Side-chain chemistry of a minibinder for an SMI1/KNR4 family protein

How can a small helical protein cover a surface that mixes greasy side chains, exposed backbone and charged groups? Burying the greasy parts is generally favourable, but polar groups stripped of water need new partners. This site, on an SMI1/KNR4 family protein from Planctomycetia, poses that problem.

Target sequence, possibly one domain of the protein: MTKDCNALALLVRDIVGNPFRPVTFAPSWRSDTALSLAQGMYESRDFSATPILADALQDAGCDNDDVLNHCRGPGPHVRGCWVVDLVLGKE

Starting minibinder, 69 residues: QSYDEFLLKYSKKFLKIIEKAGNDKKKIKKAKKEIKELLIEIAKEKKRKYTLELIDEYADVMIKILLNN

Here is the predicted structure of the unmutated complex.
Amino acid sequence: MTKDCNALALLVRDIVGNPFRPVTFAPSWRSDTALSLAQGMYESRDFSATPILADALQDAGCDNDDVLNHCRGPGPHVRGCWVVDLVLGKE
Amino acid sequence: QSYDEFLLKYSKKFLKIIEKAGNDKKKIKKAKKEIKELLIEIAKEKKRKYTLELIDEYADVMIKILLNN
Repeated sequence: MTKDCNALALLVRDIVGNPFRPVTFAPSWRSDTALSLAQGMYESRDFSATPILADALQDAGCDNDDVLNHCRGPGPHVRGCWVVDLVLGKE
Repeated sequence: QSYDEFLLKYSKKFLKIIEKAGNDKKKIKKAKKEIKELLIEIAKEKKRKYTLELIDEYADVMIKILLNN
């Protein structure tokens, strides 16, 4: 598998998530901190803060490893990132 | 189909589209259109709601990644 194929797979992962393991996002995870981080990243298109978003979600009670690991993983993360979209309620 | 199979299937399709385009500006524009159509297909299949603006941005990112290699 080439580096190009791996990079495309990571991008598809970011925007689609895992449709075979859907996540029910709890409204309580949507703290003011999580909202500010998600909105800020969406507006700036700079997603370097996704590990900090994971911390905010965990602090708010999120124990979903798929969510936390995605945010803490290597990326890439773009507008339409499935976790950021869940925080902002864009489904 | 597994998640890994899903990711591999679509990443190969995107790669094939861009490899056909090469460095030709007209073919790259056509490849972008084909990528956007494939992204719309994925969105429908996986019940994700993307705006046309986001689809356009995703296509631009994919083209950038592959042309830099």

All structures and binding outcomes here are computed, not measured. Each mutant carries a substitution in the binder and is compared with the reference, the best design so far, which is initially the starting minibinder.

Is there any binding benefit from p.Phe6Arg?

Prediction: None, it is a liability. In the binder's first helix, Phe6 rests against target Val12 and Val16. With arginine, the binder cannot be placed reliably, probably because a charged group suits these hydrophobic valines poorly. Phe6 stays.

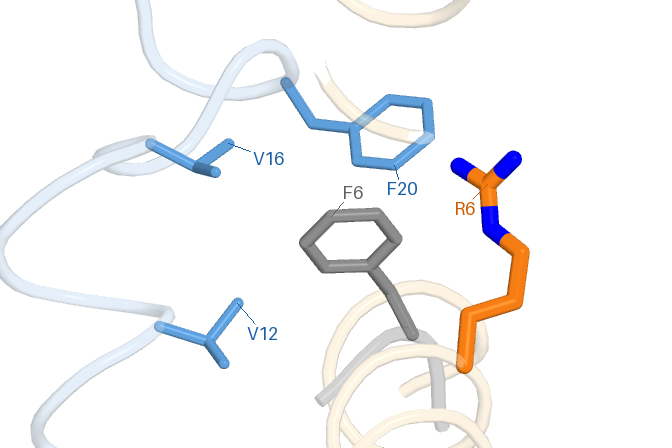
The p.Phe6Arg site with target Val12, Val16 and Phe20, showing the old side chain in gray, the new in orange and target residues in blue. Dashes in these pictures mark polar contacts in a single prediction; the text goes by what most predictions agree on, which may be fewer bonds.

Is p.Leu39Tyr positive, negative or null for affinity?

Prediction: Null, most likely. Leu39, in the binder's second helix, only grazes target Ile15, whereas tyrosine settles against it. New contacts appear elsewhere, but binder Arg48, Tyr50 and Tyr58 lose hydrogen bonds to the target backbone. Gains and losses may cancel, and Leu39 stays.

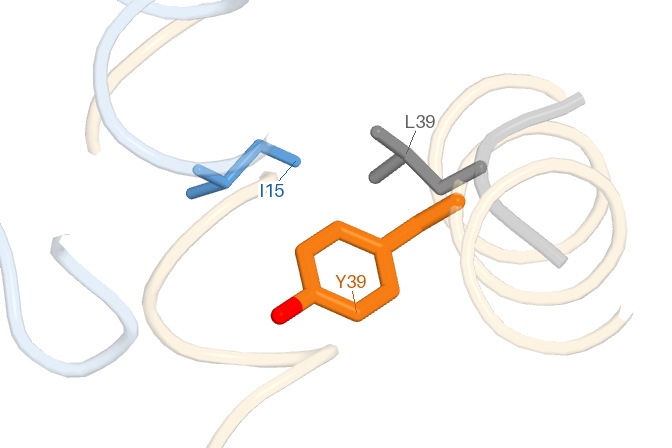
The p.Leu39Tyr site with target Ile15.

With p.Glu57Phe, does binding drop, climb or hold?

Prediction: It drops sharply in the model. Glu57, in the binder's third helix, forms salt bridges with target Arg45 and Arg79. Phenylalanine yields no dependable complex, plausibly because it cannot offset their positive charge. Glu57 is retained.

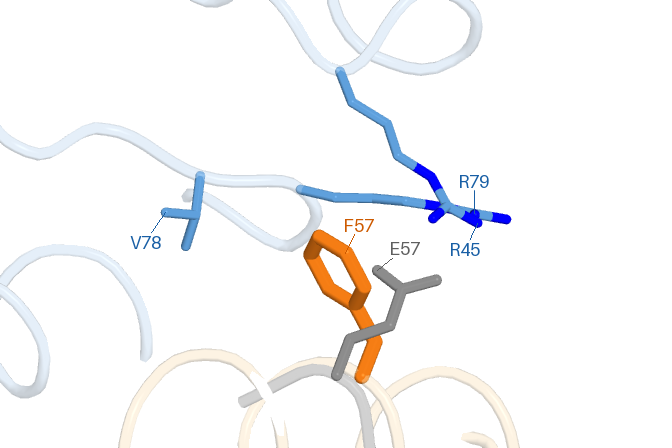
The p.Glu57Phe site with target Arg45, Val78 and Arg79.

What does p.Glu45Arg do to complex formation?

Prediction: It is expected to leave it about the same. Neither side chain at this position in the binder's second helix makes lasting contact with the target, which may explain why charge reversal is tolerated. Binder Arg48 loses its hydrogen bond to the backbone of target Val16 without evident cost. The reference stands.

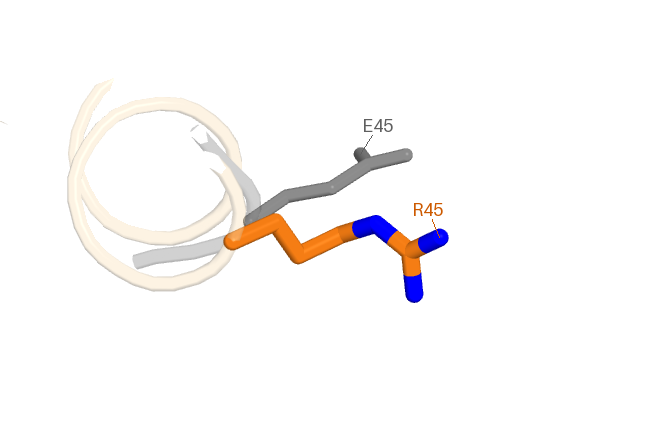
The p.Glu45Arg site, with no target residue near enough to draw.

Would p.Leu7Tyr count as affinity-maturing?

Prediction: No, it erodes modelled affinity. Leu7, in the binder's first helix, lies against target Val12 and Arg13. Tyrosine leaves the binder's placement uncertain, perhaps because its long, rigid ring fits badly into a space that suits leucine. Leu7 stays.

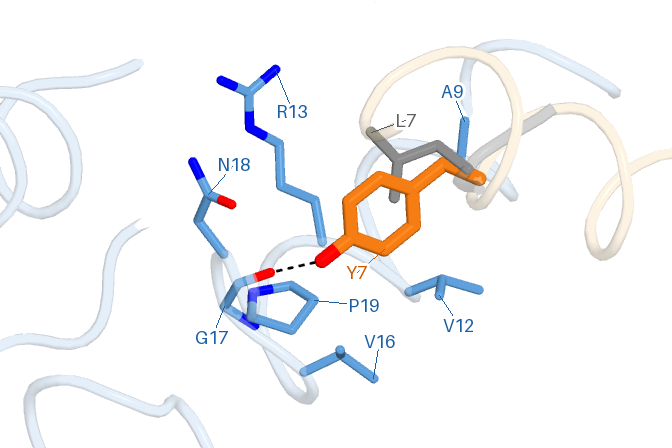
The p.Leu7Tyr site with target residues including Ala9, Val12, Arg13 and Val16.

What is the verdict on p.Leu8Phe?

Prediction: Neutral. Leu8, in the binder's first helix, touches target Met1, while phenylalanine meets target Cys5 instead. This looks like an even exchange of nonpolar contact, and it is not carried forward.

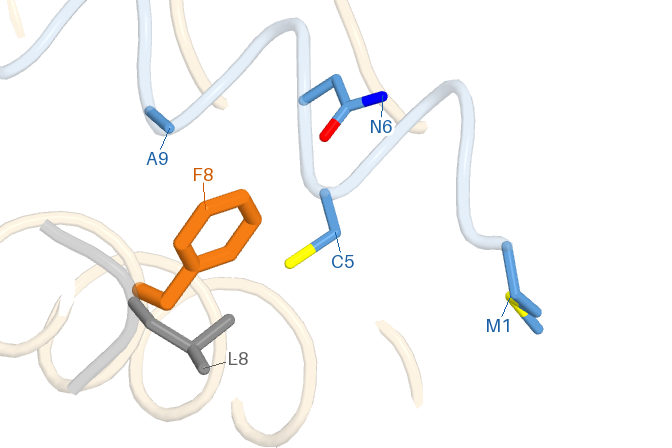
The p.Leu8Phe site with target Met1, Cys5, Asn6 and Ala9.

Does p.Phe6Ser bring any binding benefit?

Prediction: None, it is a computed liability. Small, polar serine replaces the binder ring that covers target Val12 and Val16, and no trustworthy arrangement emerges. Since arginine also fares worse, the likely common cause is lost hydrophobic cover. Phe6 remains.

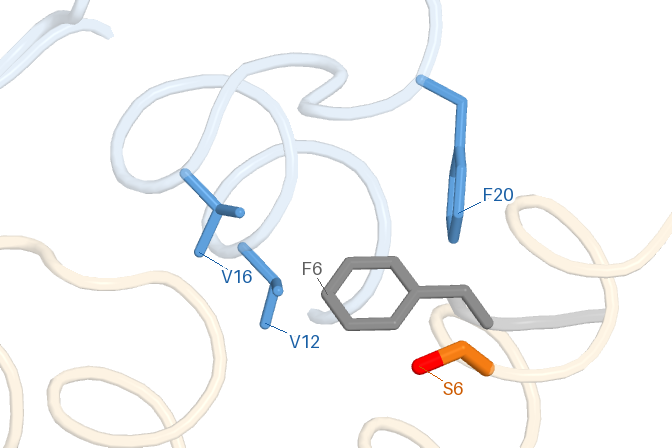
The p.Phe6Ser site with target Val12, Val16 and Phe20.

How does p.Ser2Ile rate for affinity: positive, negative or null?

Prediction: Null, most likely. Ser2, in the binder's opening loop, just brushes target Phe20. Isoleucine makes fuller contact, but packing so near a potentially mobile chain end may be worth little. The reference is unchanged.

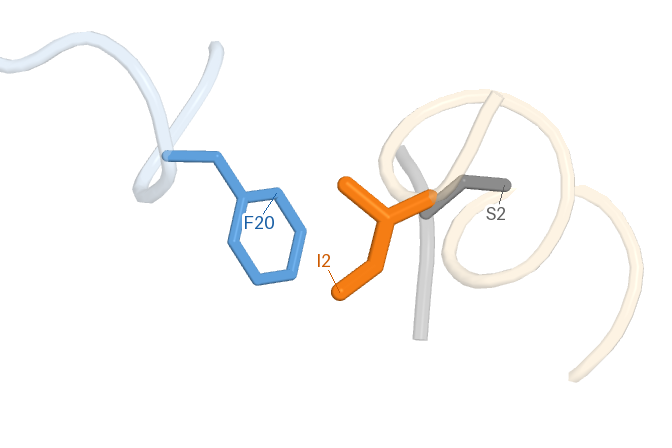
The p.Ser2Ile site with target Phe20.

Does binding fall, rise or hold with p.Leu8Ser?

Prediction: Modelled binding holds steady. Binder position 8 gives up its contact with target Met1. Binder Arg48 also loses its hydrogen bond to the backbone of target Gly80, and binder Glu53 its salt bridge with target Arg79. Leucine, phenylalanine and serine fare alike, suggesting a peripheral position. Leu8 stays.

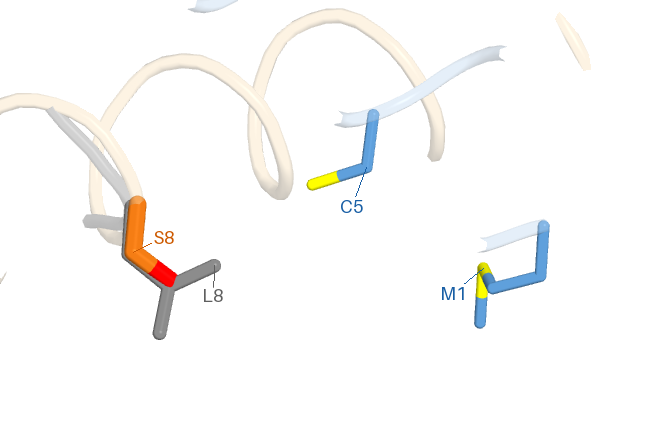
The p.Leu8Ser site with target Met1 and Cys5.

How does p.Glu57Trp affect complex formation?

Prediction: Complex formation is expected to be disfavoured. Tryptophan removes the carboxylate that pairs with target Arg45 and Arg79, and the bound geometry becomes uncertain. Aromatic rings can stack against arginine, yet neither ring tried replaces glutamate, suggesting that charge matters here. Binder Glu57 stays.

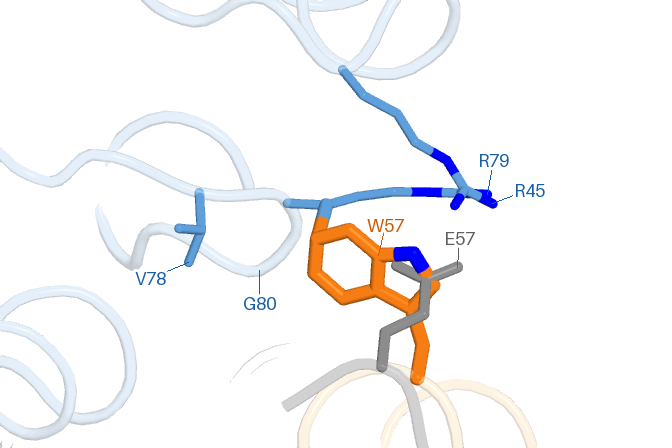
The p.Glu57Trp site with target Arg45, Val78, Arg79 and Gly80.

Is p.Tyr58Trp an affinity-maturing substitution?

Prediction: Yes, computed affinity improves. In the binder's third helix, both rings lie against target Ile15 and hydrogen-bond to the backbone of target Arg79, though tryptophan drops the contact with target Val78. Binder Ser11 gains contact with target Cys5, while binder Arg48 and Tyr50 lose hydrogen bonds to the target backbone at Val16 and Ile15, respectively. The broader ring may fit better, but the contacts alone do not explain the gain. This mutant becomes the reference.

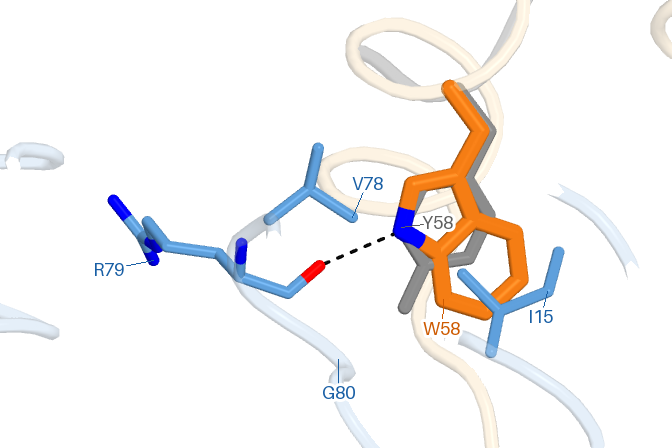
The p.Tyr58Trp site with target Ile15, Val78, Arg79 and Gly80.

What verdict does p.Arg48Lys earn?

Prediction: Beneficial. From the loop between the binder's second and third helices, lysine preserves arginine's salt bridge with target Asp85 and its hydrogen bonds to the target backbone at Ile15 and Gly80. Its packing shifts from target Val16 and Asp85 to Ile15 and Gly80, so the compact ammonium group may nestle better among the carbonyls. Elsewhere, binder Glu57 gains packing against target Arg45, and binder Asn69 loses its hydrogen bond to target Asp4. Lys48 joins Trp58 in the reference.

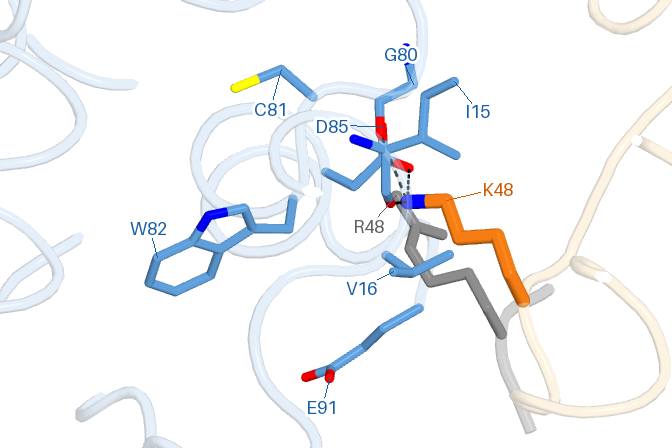
The p.Arg48Lys site with target residues including Ile15, Val16, Gly80 and Asp85.

Is there any binding benefit from p.Leu66Val?

Prediction: Yes, a modelled benefit. Late in the binder's third helix, leucine touches target Asp4 and Leu8, while valine meets only the latter. Binder Ser11, Phe14 and Leu15 gain contacts with target Leu8, Val12 and Cys5, respectively, although some hydrogen bonds to the target backbone disappear and binder Lys46 leaves target Val16. The shorter side chain may let the first helix settle closer. Val66 is carried forward.

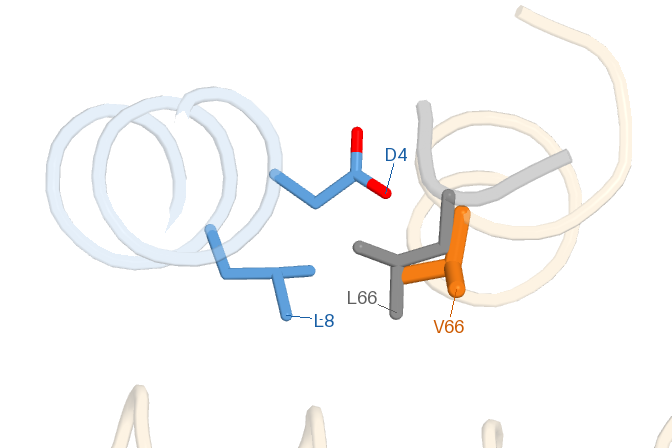
The p.Leu66Val site with target Asp4 and Leu8.

With p.Lys46Ala, does binding drop, climb or hold?

Prediction: It climbs in the model. Lys46, in the binder's second helix, touches target Pro19, whereas alanine reaches target Val16 as well. Binder Phe6 gains contact with target Pro19 and Phe20, and binder Lys48 shifts a hydrogen bond from the backbone of target Val16 to that of Ile15. Removing a long, charged chain probably lets the hydrophobic surfaces close up, outweighing some lost contacts with target Arg45 and Arg79. Ala46 enters the reference.

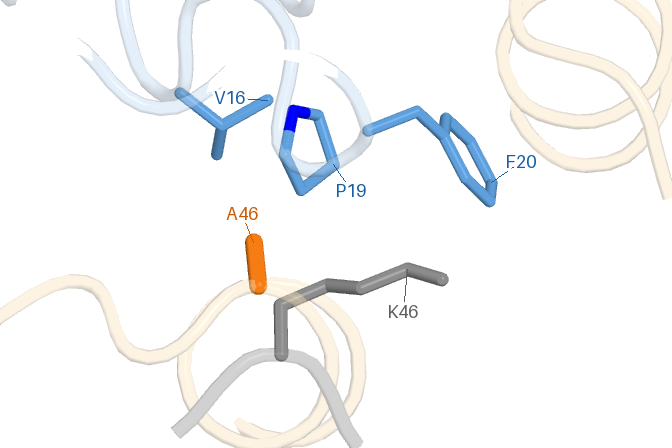
The p.Lys46Ala site with target Val16, Pro19 and Phe20.

Is p.Ser11Ala positive, negative or null for affinity?

Prediction: Null, most likely. In the binder's first helix, both small residues sit against target Cys5, Leu8 and Ala9, so the hydroxyl appears dispensable. The reference keeps Ser11.

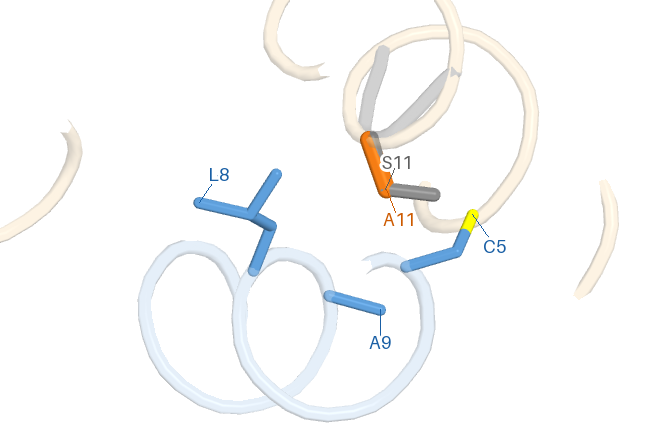
The p.Ser11Ala site with target Cys5, Leu8 and Ala9.

What does p.Trp58Phe do to complex formation?

Prediction: It is expected to disfavour it strongly. Phenylalanine keeps contact with target Ile15 and trades target Gly80 for Leu11 and Val78, but cannot hydrogen-bond to the backbone of target Arg79. Binder Lys48 and Ile65 also lose contact with target Val16 and Ala7, respectively. Tyrosine and tryptophan both supply that hydrogen bond, making the missing donor a likely cause, perhaps alongside the smaller ring. Binder Trp58 stays.

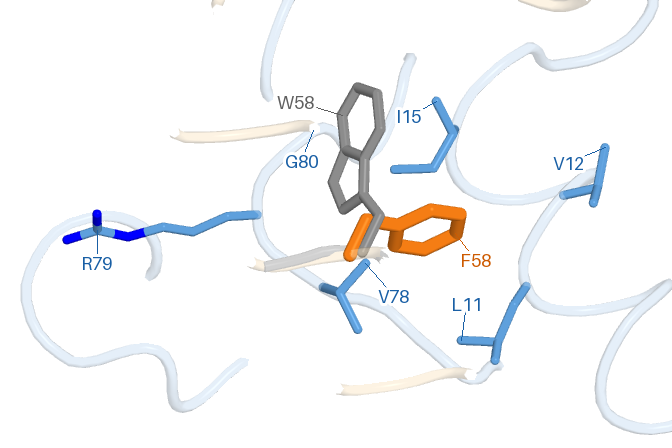
The p.Trp58Phe site with target residues including Leu11, Ile15, Val78 and Arg79.

The best design overall is p.Lys46Ala/p.Arg48Lys/p.Tyr58Trp/p.Leu66Val, which has a confidently modelled interface and is predicted to bind far better than the start.

Its sequence: QSYDEFLLKYSKKFLKIIEKAGNDKKKIKKAKKEIKELLIEIAKEAKKKYTLELIDEWADVMIKIVLNN

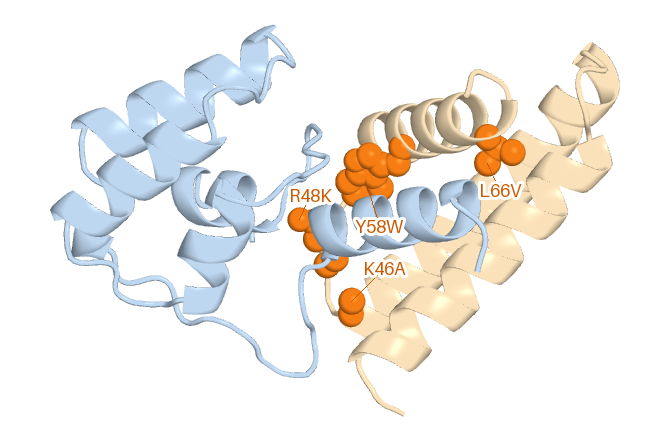
The whole final complex, with the target in pale blue, the binder in pale orange and side chains that differ from the start as orange spheres.

What does this target want from a binder? The predictions favour hydrophobic cover for target Val12, Val16, Pro19 and Phe20, supplied by binder Phe6, Leu7 and a small Ala46. In the final model, binder Tyr3 also lies along the target loop from Gly17 to Phe20, and binder Val61, Met62 and Ile65 cover the patch around target Leu8 and Leu11, though no mutant tests these positions. Beside them, valine is preferred to leucine at binder position 66.

For the polar groups, the predictions favour specific partners on the binder: glutamate at 57 for target Arg45 and Arg79, lysine at 48 for target Asp85 and nearby carbonyls, and an aromatic hydrogen-bond donor at 58, preferably tryptophan, for the backbone of target Arg79. Binder positions 2, 8, 11, 39 and 45 tolerate the substitutions tried without gain. The predicted liabilities to avoid are charged or small polar residues at 6, tyrosine at 7, aromatic rings at 57 and a ring without a donor at 58.